Nanobody variants against a cyclase

The starting design is a 115-residue nanobody (VHH) modeled against a cyclase, or possibly one domain of it.

Target sequence: MQRVLFIDRMDPQNADQVAKIWATHDATGLPQKIGVARRTLYRFHGLYVHMVEAVDDIEGDLVDRIFDARNVPSFIETGDALAGFLEPYSPDFRNLKDTAAEEFYQWHA

Starting nanobody: QLQLVESGGGLVQAGGSMRLSCAASRNFYLEFLGWHRQAPGKQRELVAKILLDSPNYADSVKGRFTISRDNTKNTVYLQMNSLKVEDTAVYYCAAYNYLTDQEYWGQGTQVTVSS

Computed backbone of the complex, before any changes:
């Protein structure tokens, strides 16, 4: 199963507003077209952690599929809404892929 | 959806100072905001941009221009000092959302530097 974490900064008191933005997005058909099975949002000391999990039969790379959807109208609406509440973790970020955390260890029972 | 409105342009003598303002219709934490300019018969060029508190400047304006932001007013400023006739242009405020690659532009404000 493919999984990715996107990291940005967020004032933790904005969590409910950000959750509503994603709930609106998730009520569209776009997550299914991309191949998203689950979205989970975490807040932690000014960090925003956005975990996305793919459907089992996704074709191709999950991060690439999300990135390729960035110009879809409902994605643009989501991005515009988020722009009032999220900040880049680093001023060096240039696109969505720069917010993706690198997995460096995995263990299974 | 993000709307940008420039103000503060006008006529100024060479060596003078002027401050441009760009008011945004909402918070713009995910956007690079910047100033571009277009002189008559020339291509539009980047003057300055800022993300968070990290500014960047074109070489032609370094040391003379300062970009800053006031998040409480959703406004970005360009302080222009030691103005030259070559700074005469229409100045545009622009924003770039790095998550969606969307660009948003103001209508521009004229800056005219007289000798």
């Amino acid at each position: 199963m493919q999984r990715v974490l996107f990291i940005d900064r967020m004032d933790p008191q904005n969590a409910d507003q950000v959750a509503k933005i994603w709930a609106t997005h998730d009520a569209t058909g776009l997550p299914q077209k991309i191949g998203v099975a689950r979205r989970t949002l975490y807040r932690f000391h000014g960090l925003y952690v956005h975990m996305v999990e793919a459907v089992d039969d996704i074709e191709g790379d999950l991060v690439d599929r999300i990135f390729d959807a960035r110009n879809v109208p409902s994605f643009i609406e989501t991005g515009d809404a988020l722009a009032g509440f999220l900040e880049p973790y680093s001023p060096d970020f240039r696109n969505l892929k720069d917010t993706a955390a690198e997995e460096f260890y995995q263990w299974h029972a | 959806q993000l709307q940008l409105v420039e103000s503060g342009g006008g006529l100024v003598q060479a060596g003078g100072s002027m401050r441009l303002s760009c008011a945004a219709s909402r918070n713009f934490y995910l956007e690079f905001l910047g100033w571009h300019r277009q002189a008559p018969g020339k291509q539009r060029e980047l003057v300055a941009k800022i993300l968070l508190d990290s500014p960047n400047y074109a070489d032609s304006v370094k040391g003379r221009f300062t970009i800053s932001r006031d998040n409480t007013k959703n406004t970005v400023y360009l302080q222009m000092n030691s103005l030259k006739v070559e700074d005469t242009a229409v100045y545009y405020c622009a924003a770039y959302n790095y998550l969606t690659d969307q660009e948003y532009w103001g209508q521009g404000t004229q800056v005219t530097v007289s000798s």

All structures and effects on binding described here are computed estimates, and none has been tested experimentally. Numbering runs sequentially along each chain and follows no antibody scheme. Residues belong to the nanobody unless marked as the target's.

CDR1 lies where a target helix runs into a loop, with Y29 and L30 covering target L82 to E87. R26 forms a salt bridge with target D80, while E31 sits near that same negative charge. In CDR2, L51, L52 and S54 gather around target P91. CDR3 stretches from target R70, which pairs with D101, to target D8, which hydrogen bonds with Y98. This design is the first baseline, and each trial modifies the baseline current at that point.

Trial 1, Y29->R + Y98->I, scores far below the baseline. Y29 originally rests on target G84 and E87, and Y98 lies among target P88, R94, N95 and T99. The variant cannot be placed reliably, so its contacts are unknown and neither mutation can be singled out.

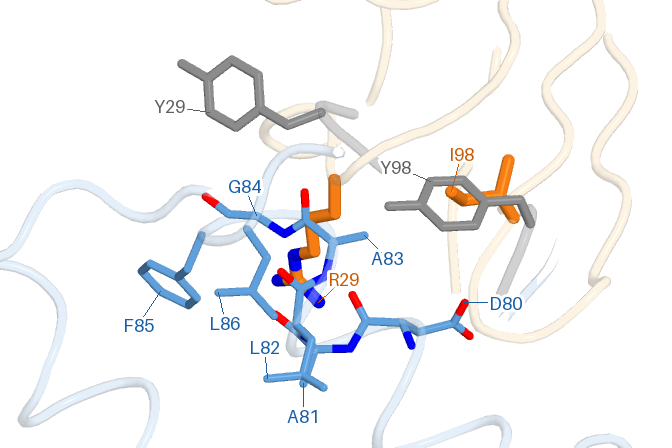
Y29->R + Y98->I laid onto the earlier design's pose near target D80 to L86, with old side chains gray, new ones orange and target residues blue. The close-ups each come from a single predicted structure, whose polar contacts are dashed; the text counts only contacts that most of the models share.

Trial 2 makes F28->V + Y98->S, which the calculation strongly disfavors. F28 in CDR1 only grazes target A83, whereas Y98 is extensively engaged. That makes the tyrosine the likelier loss, though no dependable complex emerges to confirm it.

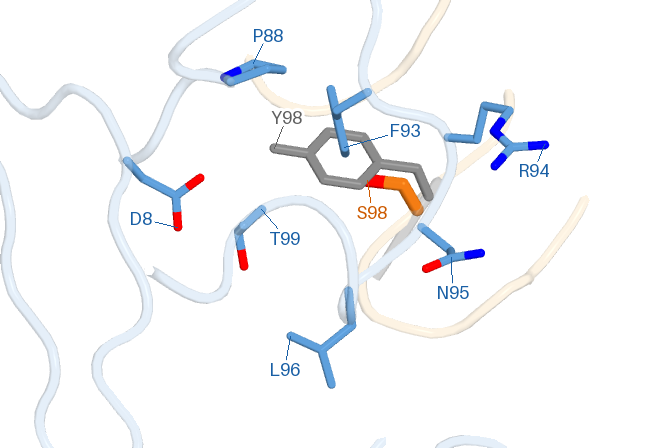
Y98->S among target D8, P88 and F93 to L96.

In trial 3, L51->Y + Y98->Q falls far below the baseline. A bulkier ring replaces the leucine against target P88 and P91, and glutamine offers hydrogen bonding without tyrosine's flat face. The binding geometry is too uncertain to show how either sits.

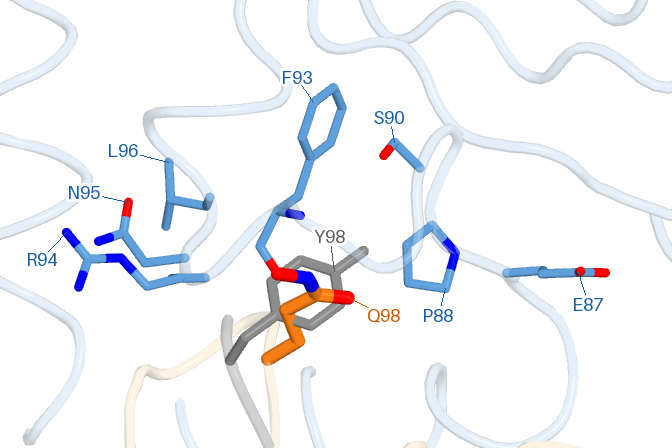
Y98->Q near target P88, R94 and N95.

Trial 4, L30->G + Y98->P, is heavily disfavored. Glycine removes the side chain touching target L82, A83, L86 and E87, while proline constrains a backbone that hydrogen bonds with target L96. The model settles on no clear arrangement.

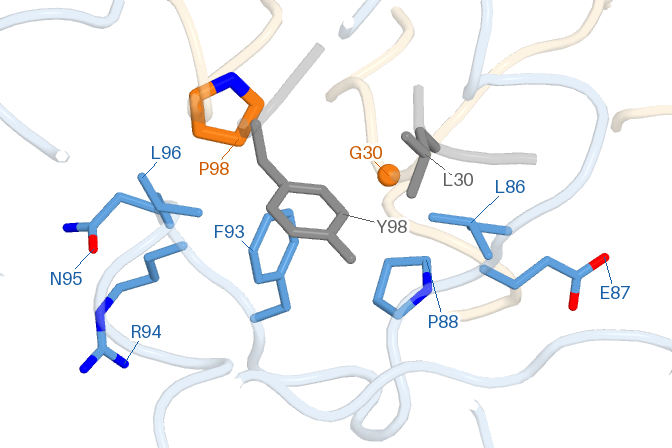
L30->G + Y98->P beside target L86 to P88 and F93 to L96.

Trial 5 takes Y98->I alone and scores far below the baseline, with no reliable placement. This mutation is therefore enough to produce a loss like that of trial 1. Isoleucine is hydrophobic, but it cannot hydrogen bond to target D8 through its side chain and probably fills the ring's space poorly.

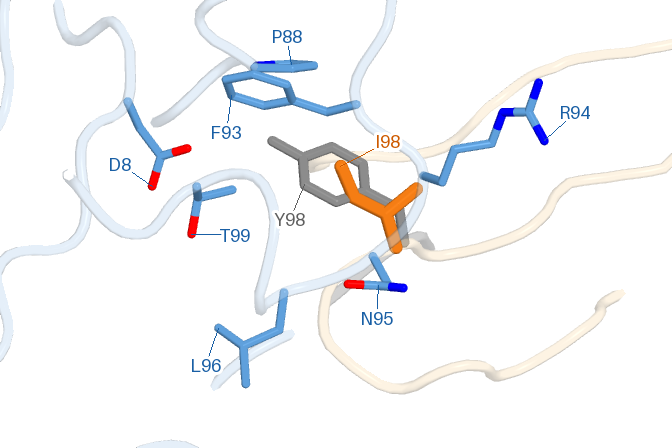
Y98->I among target D8, P88, N95 and T99.

Trial 6, E31->Y + N97->D, is strongly disfavored by the calculation. Tyrosine removes a negative charge near target D80, but aspartate introduces another nearby and lacks the amide that N97 uses to bond to the backbone of target G79. This may explain the loss, although the variant's contacts are unresolved.

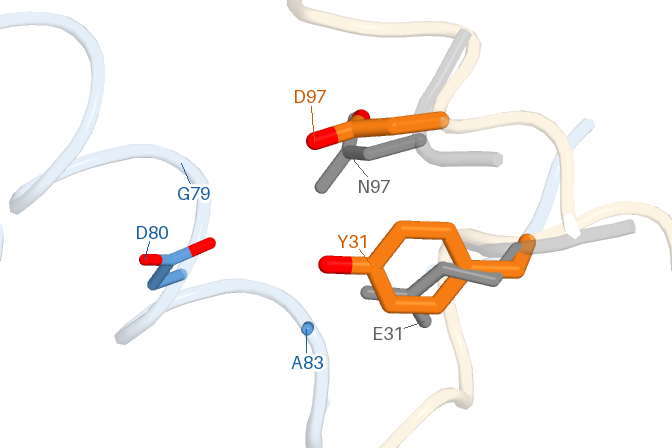
E31->Y + N97->D near target G79, D80 and A83.

With L52->A + Y96->F, trial 7 scores about level with the baseline and is not kept. Alanine gives up packing against target E87, P88 and P91, while either ring at CDR3 position 96 merely brushes target R94. Both changes could be neutral, or their effects could cancel.

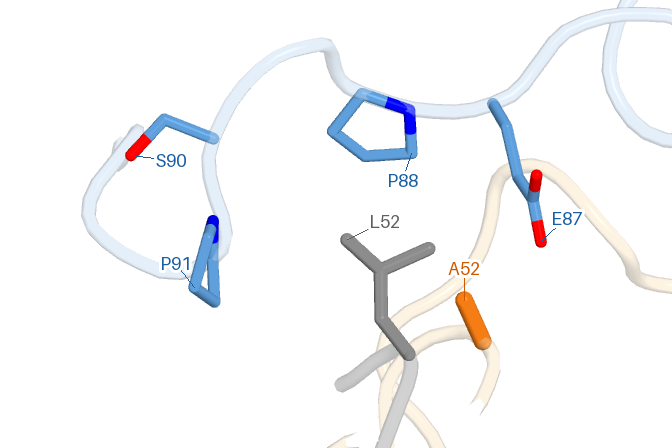
L52->A opposite target E87, P88, S90 and P91.

Trial 8, Y98->S by itself, scores below the baseline. No trustworthy pose results. Serine retains a hydroxyl, but is presumably too short to reach target D8 or cover target P88 as tyrosine does.

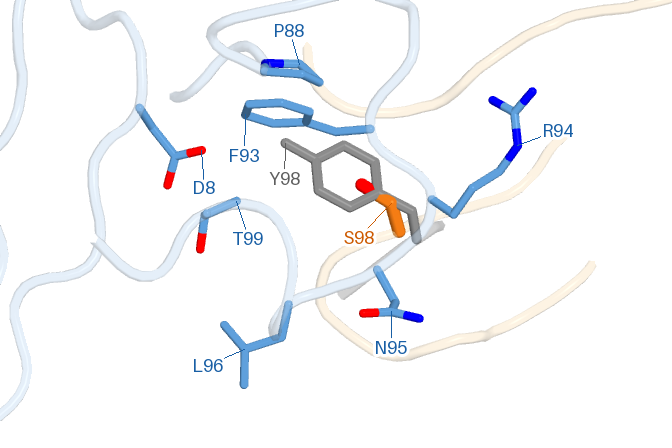
Y98->S with target D8, P88, R94 and T99.

Trial 9 combines L51->I + Y96->F and scores far above the baseline. I51 keeps contact with target P91 but leaves target P88, which F32 now touches. L30 gains backbone hydrogen bonds with target A83 and L86, and F96 still only skims target R94. The altered shapes may let CDR1 settle more closely, though this trial cannot divide the credit. Both mutations enter the baseline.

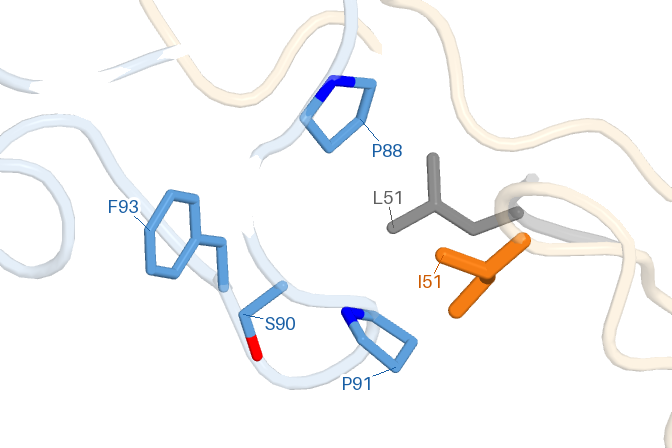
L51->I near target P88, S90, P91 and F93.

In trial 10, L30->G + F32->E is disfavored. G30 retains the backbone bond to target A83 but loses the one to target L86. F32 had been lying against target P88 and F93, and glutamate finds no lasting contact, plausibly because a charge suits that nonpolar patch poorly.

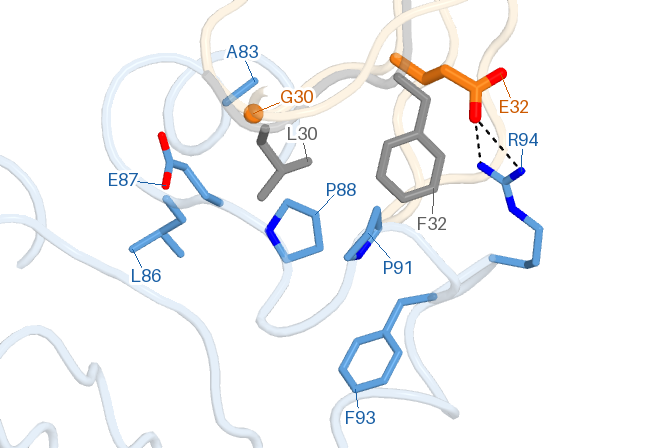
L30->G + F32->E beside target A83, L86, P88 and F93.

Trial 11 makes only L30->G, which scores above the baseline and is carried forward. Glycine again keeps just the backbone bond to target A83. Y98 gains a hydrogen bond to the backbone of target E87 and L99 shifts from target L96 to target L82, while some other CDR3 packing is lost. A small, flexible residue may help the loops adjust. The comparison also points to F32->E as the liability in trial 10.

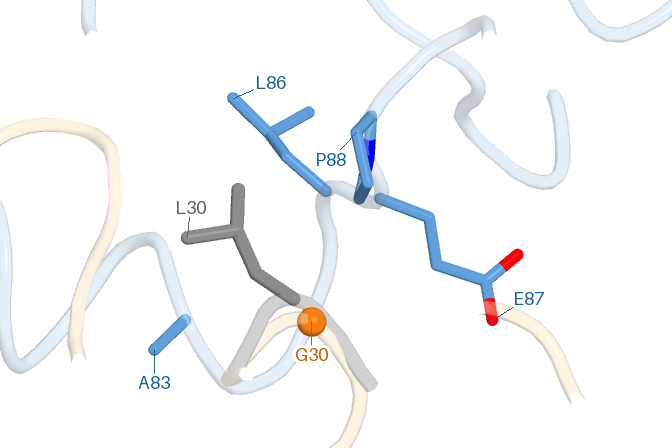
L30->G against target A83, L86, E87 and P88.

Trial 12, the reversion F96->Y, scores below the baseline. Tyrosine adds a hydrogen bond to the backbone of target R94, which phenylalanine hardly contacts, so the contacts do not explain the drop. The result does suggest that F96 contributes to the gain in trial 9.

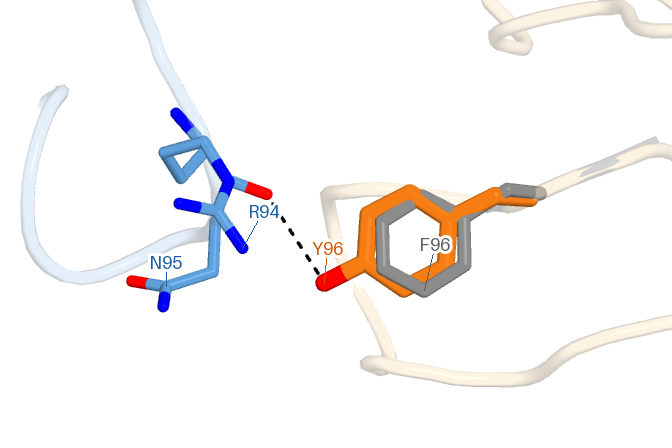
F96->Y next to target R94 and N95.

For trial 13, F96->D leaves the outcome essentially unchanged, and F96 stays. Aspartate makes no persistent target contact where phenylalanine made only a marginal one. An aromatic ring thus appears unnecessary here.

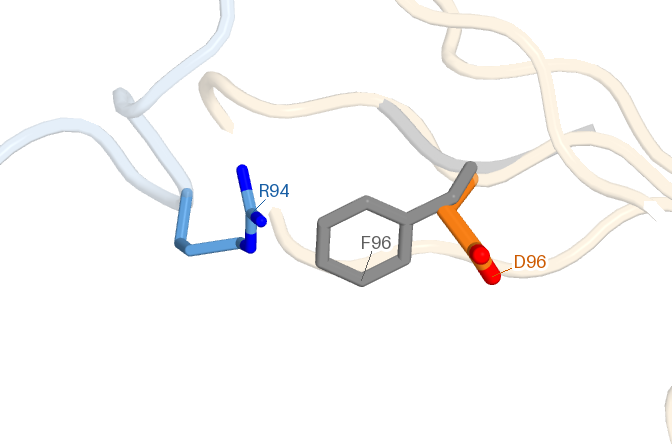
F96->D next to target R94.

Trial 14, G30->N + L52->V, is strongly disfavored. Asparagine adds packing against target A83, L86 and E87 but loses the backbone bond to target A83. The shorter valine no longer reaches target S90 and P91, and Y98 loses its bond to target E87. Either a displaced CDR1 or reduced CDR2 coverage could be responsible.

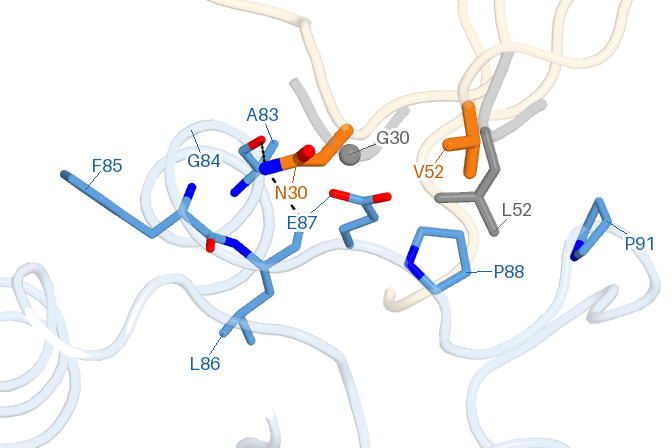
G30->N + L52->V along target A83 to P88 and P91.

In trial 15, Y98->N + Q102->V lands far below the baseline. Asparagine lacks the tyrosine's reach, and valine cannot reproduce the side-chain hydrogen bonding of Q102, which bonds to target N71 and leans on target I76. The new interface cannot be modeled with confidence.

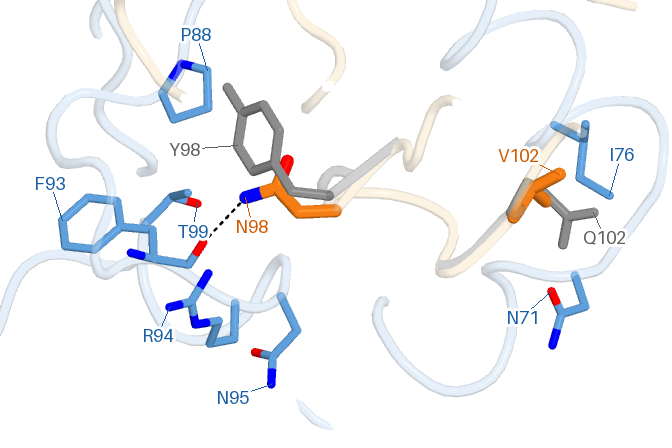
Y98->N + Q102->V with target N71, I76, P88 and N95.

Trial 16 pairs G30->L + Y98->K and is heavily disfavored by the calculation. Leucine undoes the gain of trial 11. Lysine could in principle pair with target D8, but its flexible chain is probably a poor substitute for the ring, and no convincing placement is found.

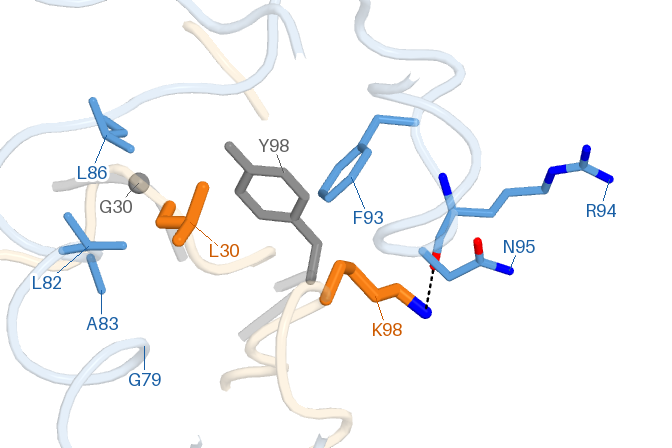
G30->L + Y98->K near target A83, L86, F93 and R94.

Trial 17, Y29->R + E31->M, scores far above the baseline and replaces it. R29 preserves the tyrosine's backbone bond and packing, and turns a hydrogen bond with target E87 into a salt bridge. M31 rests against target D80 and A83, where glutamate had brought like charges together. N97 and Y104 gain contacts with target D80, and R26 moves its salt bridge to target E77. Both mutations plausibly suit this acidic surface, but neither is tested alone.

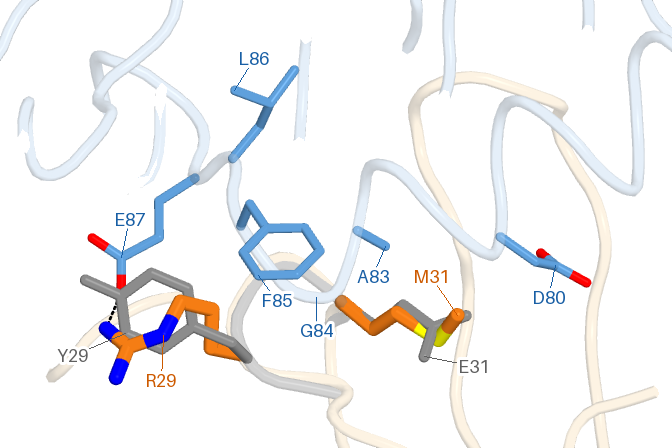
Y29->R + E31->M facing target D80, A83, G84 and E87.

The calculation disfavors N97->M in trial 18. Methionine touches target G79 and A83 but forfeits hydrogen bonds to target D80 and the backbone of target G79, while T100 loses its packing against target F75 and G79. Nonpolar contact seems not to repay the loss of the amide.

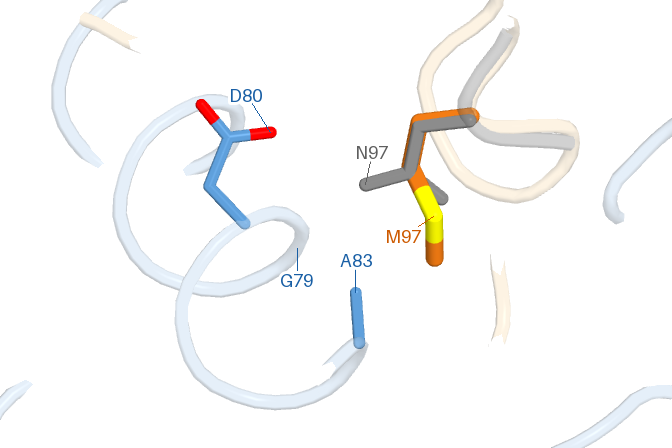
N97->M beside target G79, D80 and A83.

Trial 19, Y98->P, scores far below the baseline. The backbone bond with target L96 survives, but the bond to target D8 and the packing against target P88, N95 and T99 disappear. K49 also ends up near the like charge of target R94. Backbone pairing alone appears insufficient at this position.

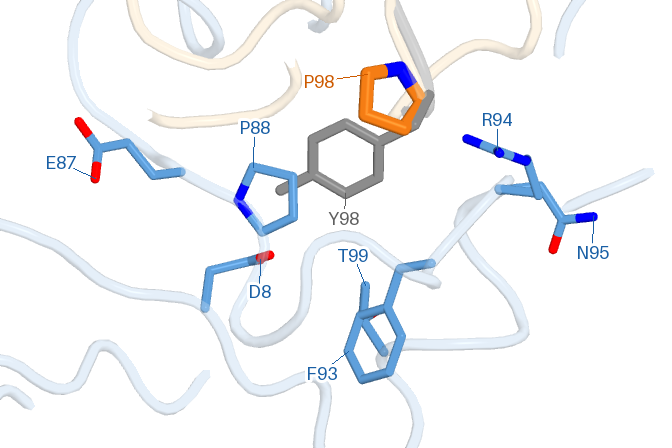
Y98->P among target D8, P88, N95 and T99.

The best design overall comes from trial 17 and carries Y29->R + L30->G + E31->M + L51->I + Y96->F. It scores far above the start, and its interface is predicted with confidence.

Final nanobody: QLQLVESGGGLVQAGGSMRLSCAASRNFRGMFLGWHRQAPGKQRELVAKIILDSPNYADSVKGRFTISRDNTKNTVYLQMNSLKVEDTAVYYCAAFNYLTDQEYWGQGTQVTVSS

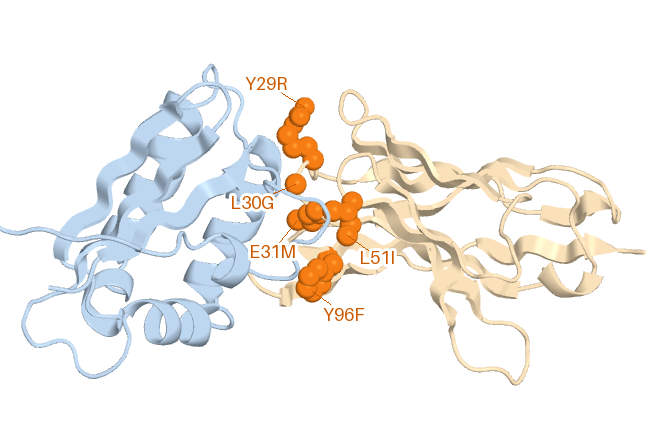
The final complex, with the target pale blue, the nanobody pale orange and side chains that differ from the start as orange spheres.

Against this target, the predictions most consistently favor tyrosine at nanobody position 98, bonding to target D8 and packing among target P88, N95 and T99. Every variant that replaces it is disfavored, although no other aromatic residue is tried. Elsewhere in CDR3, they favor the amide of N97 beside target G79 and D80, with D101, Q102 and Y104 supplying further polar contacts. Position 96 does about equally well with phenylalanine or aspartate, and less well with tyrosine.

In CDR1, the preferred combination is a positive residue at 29 facing target E87, glycine at 30 bonding through its backbone to target A83, and an uncharged residue at 31 over target D80. Hydrophobic F32, I51 and L52 cover the patch around target P88 and P91. The calculations argue for avoiding negative charge near target D80 or at nanobody position 32, and for not trading the hydrogen bonds of N97 for packing alone.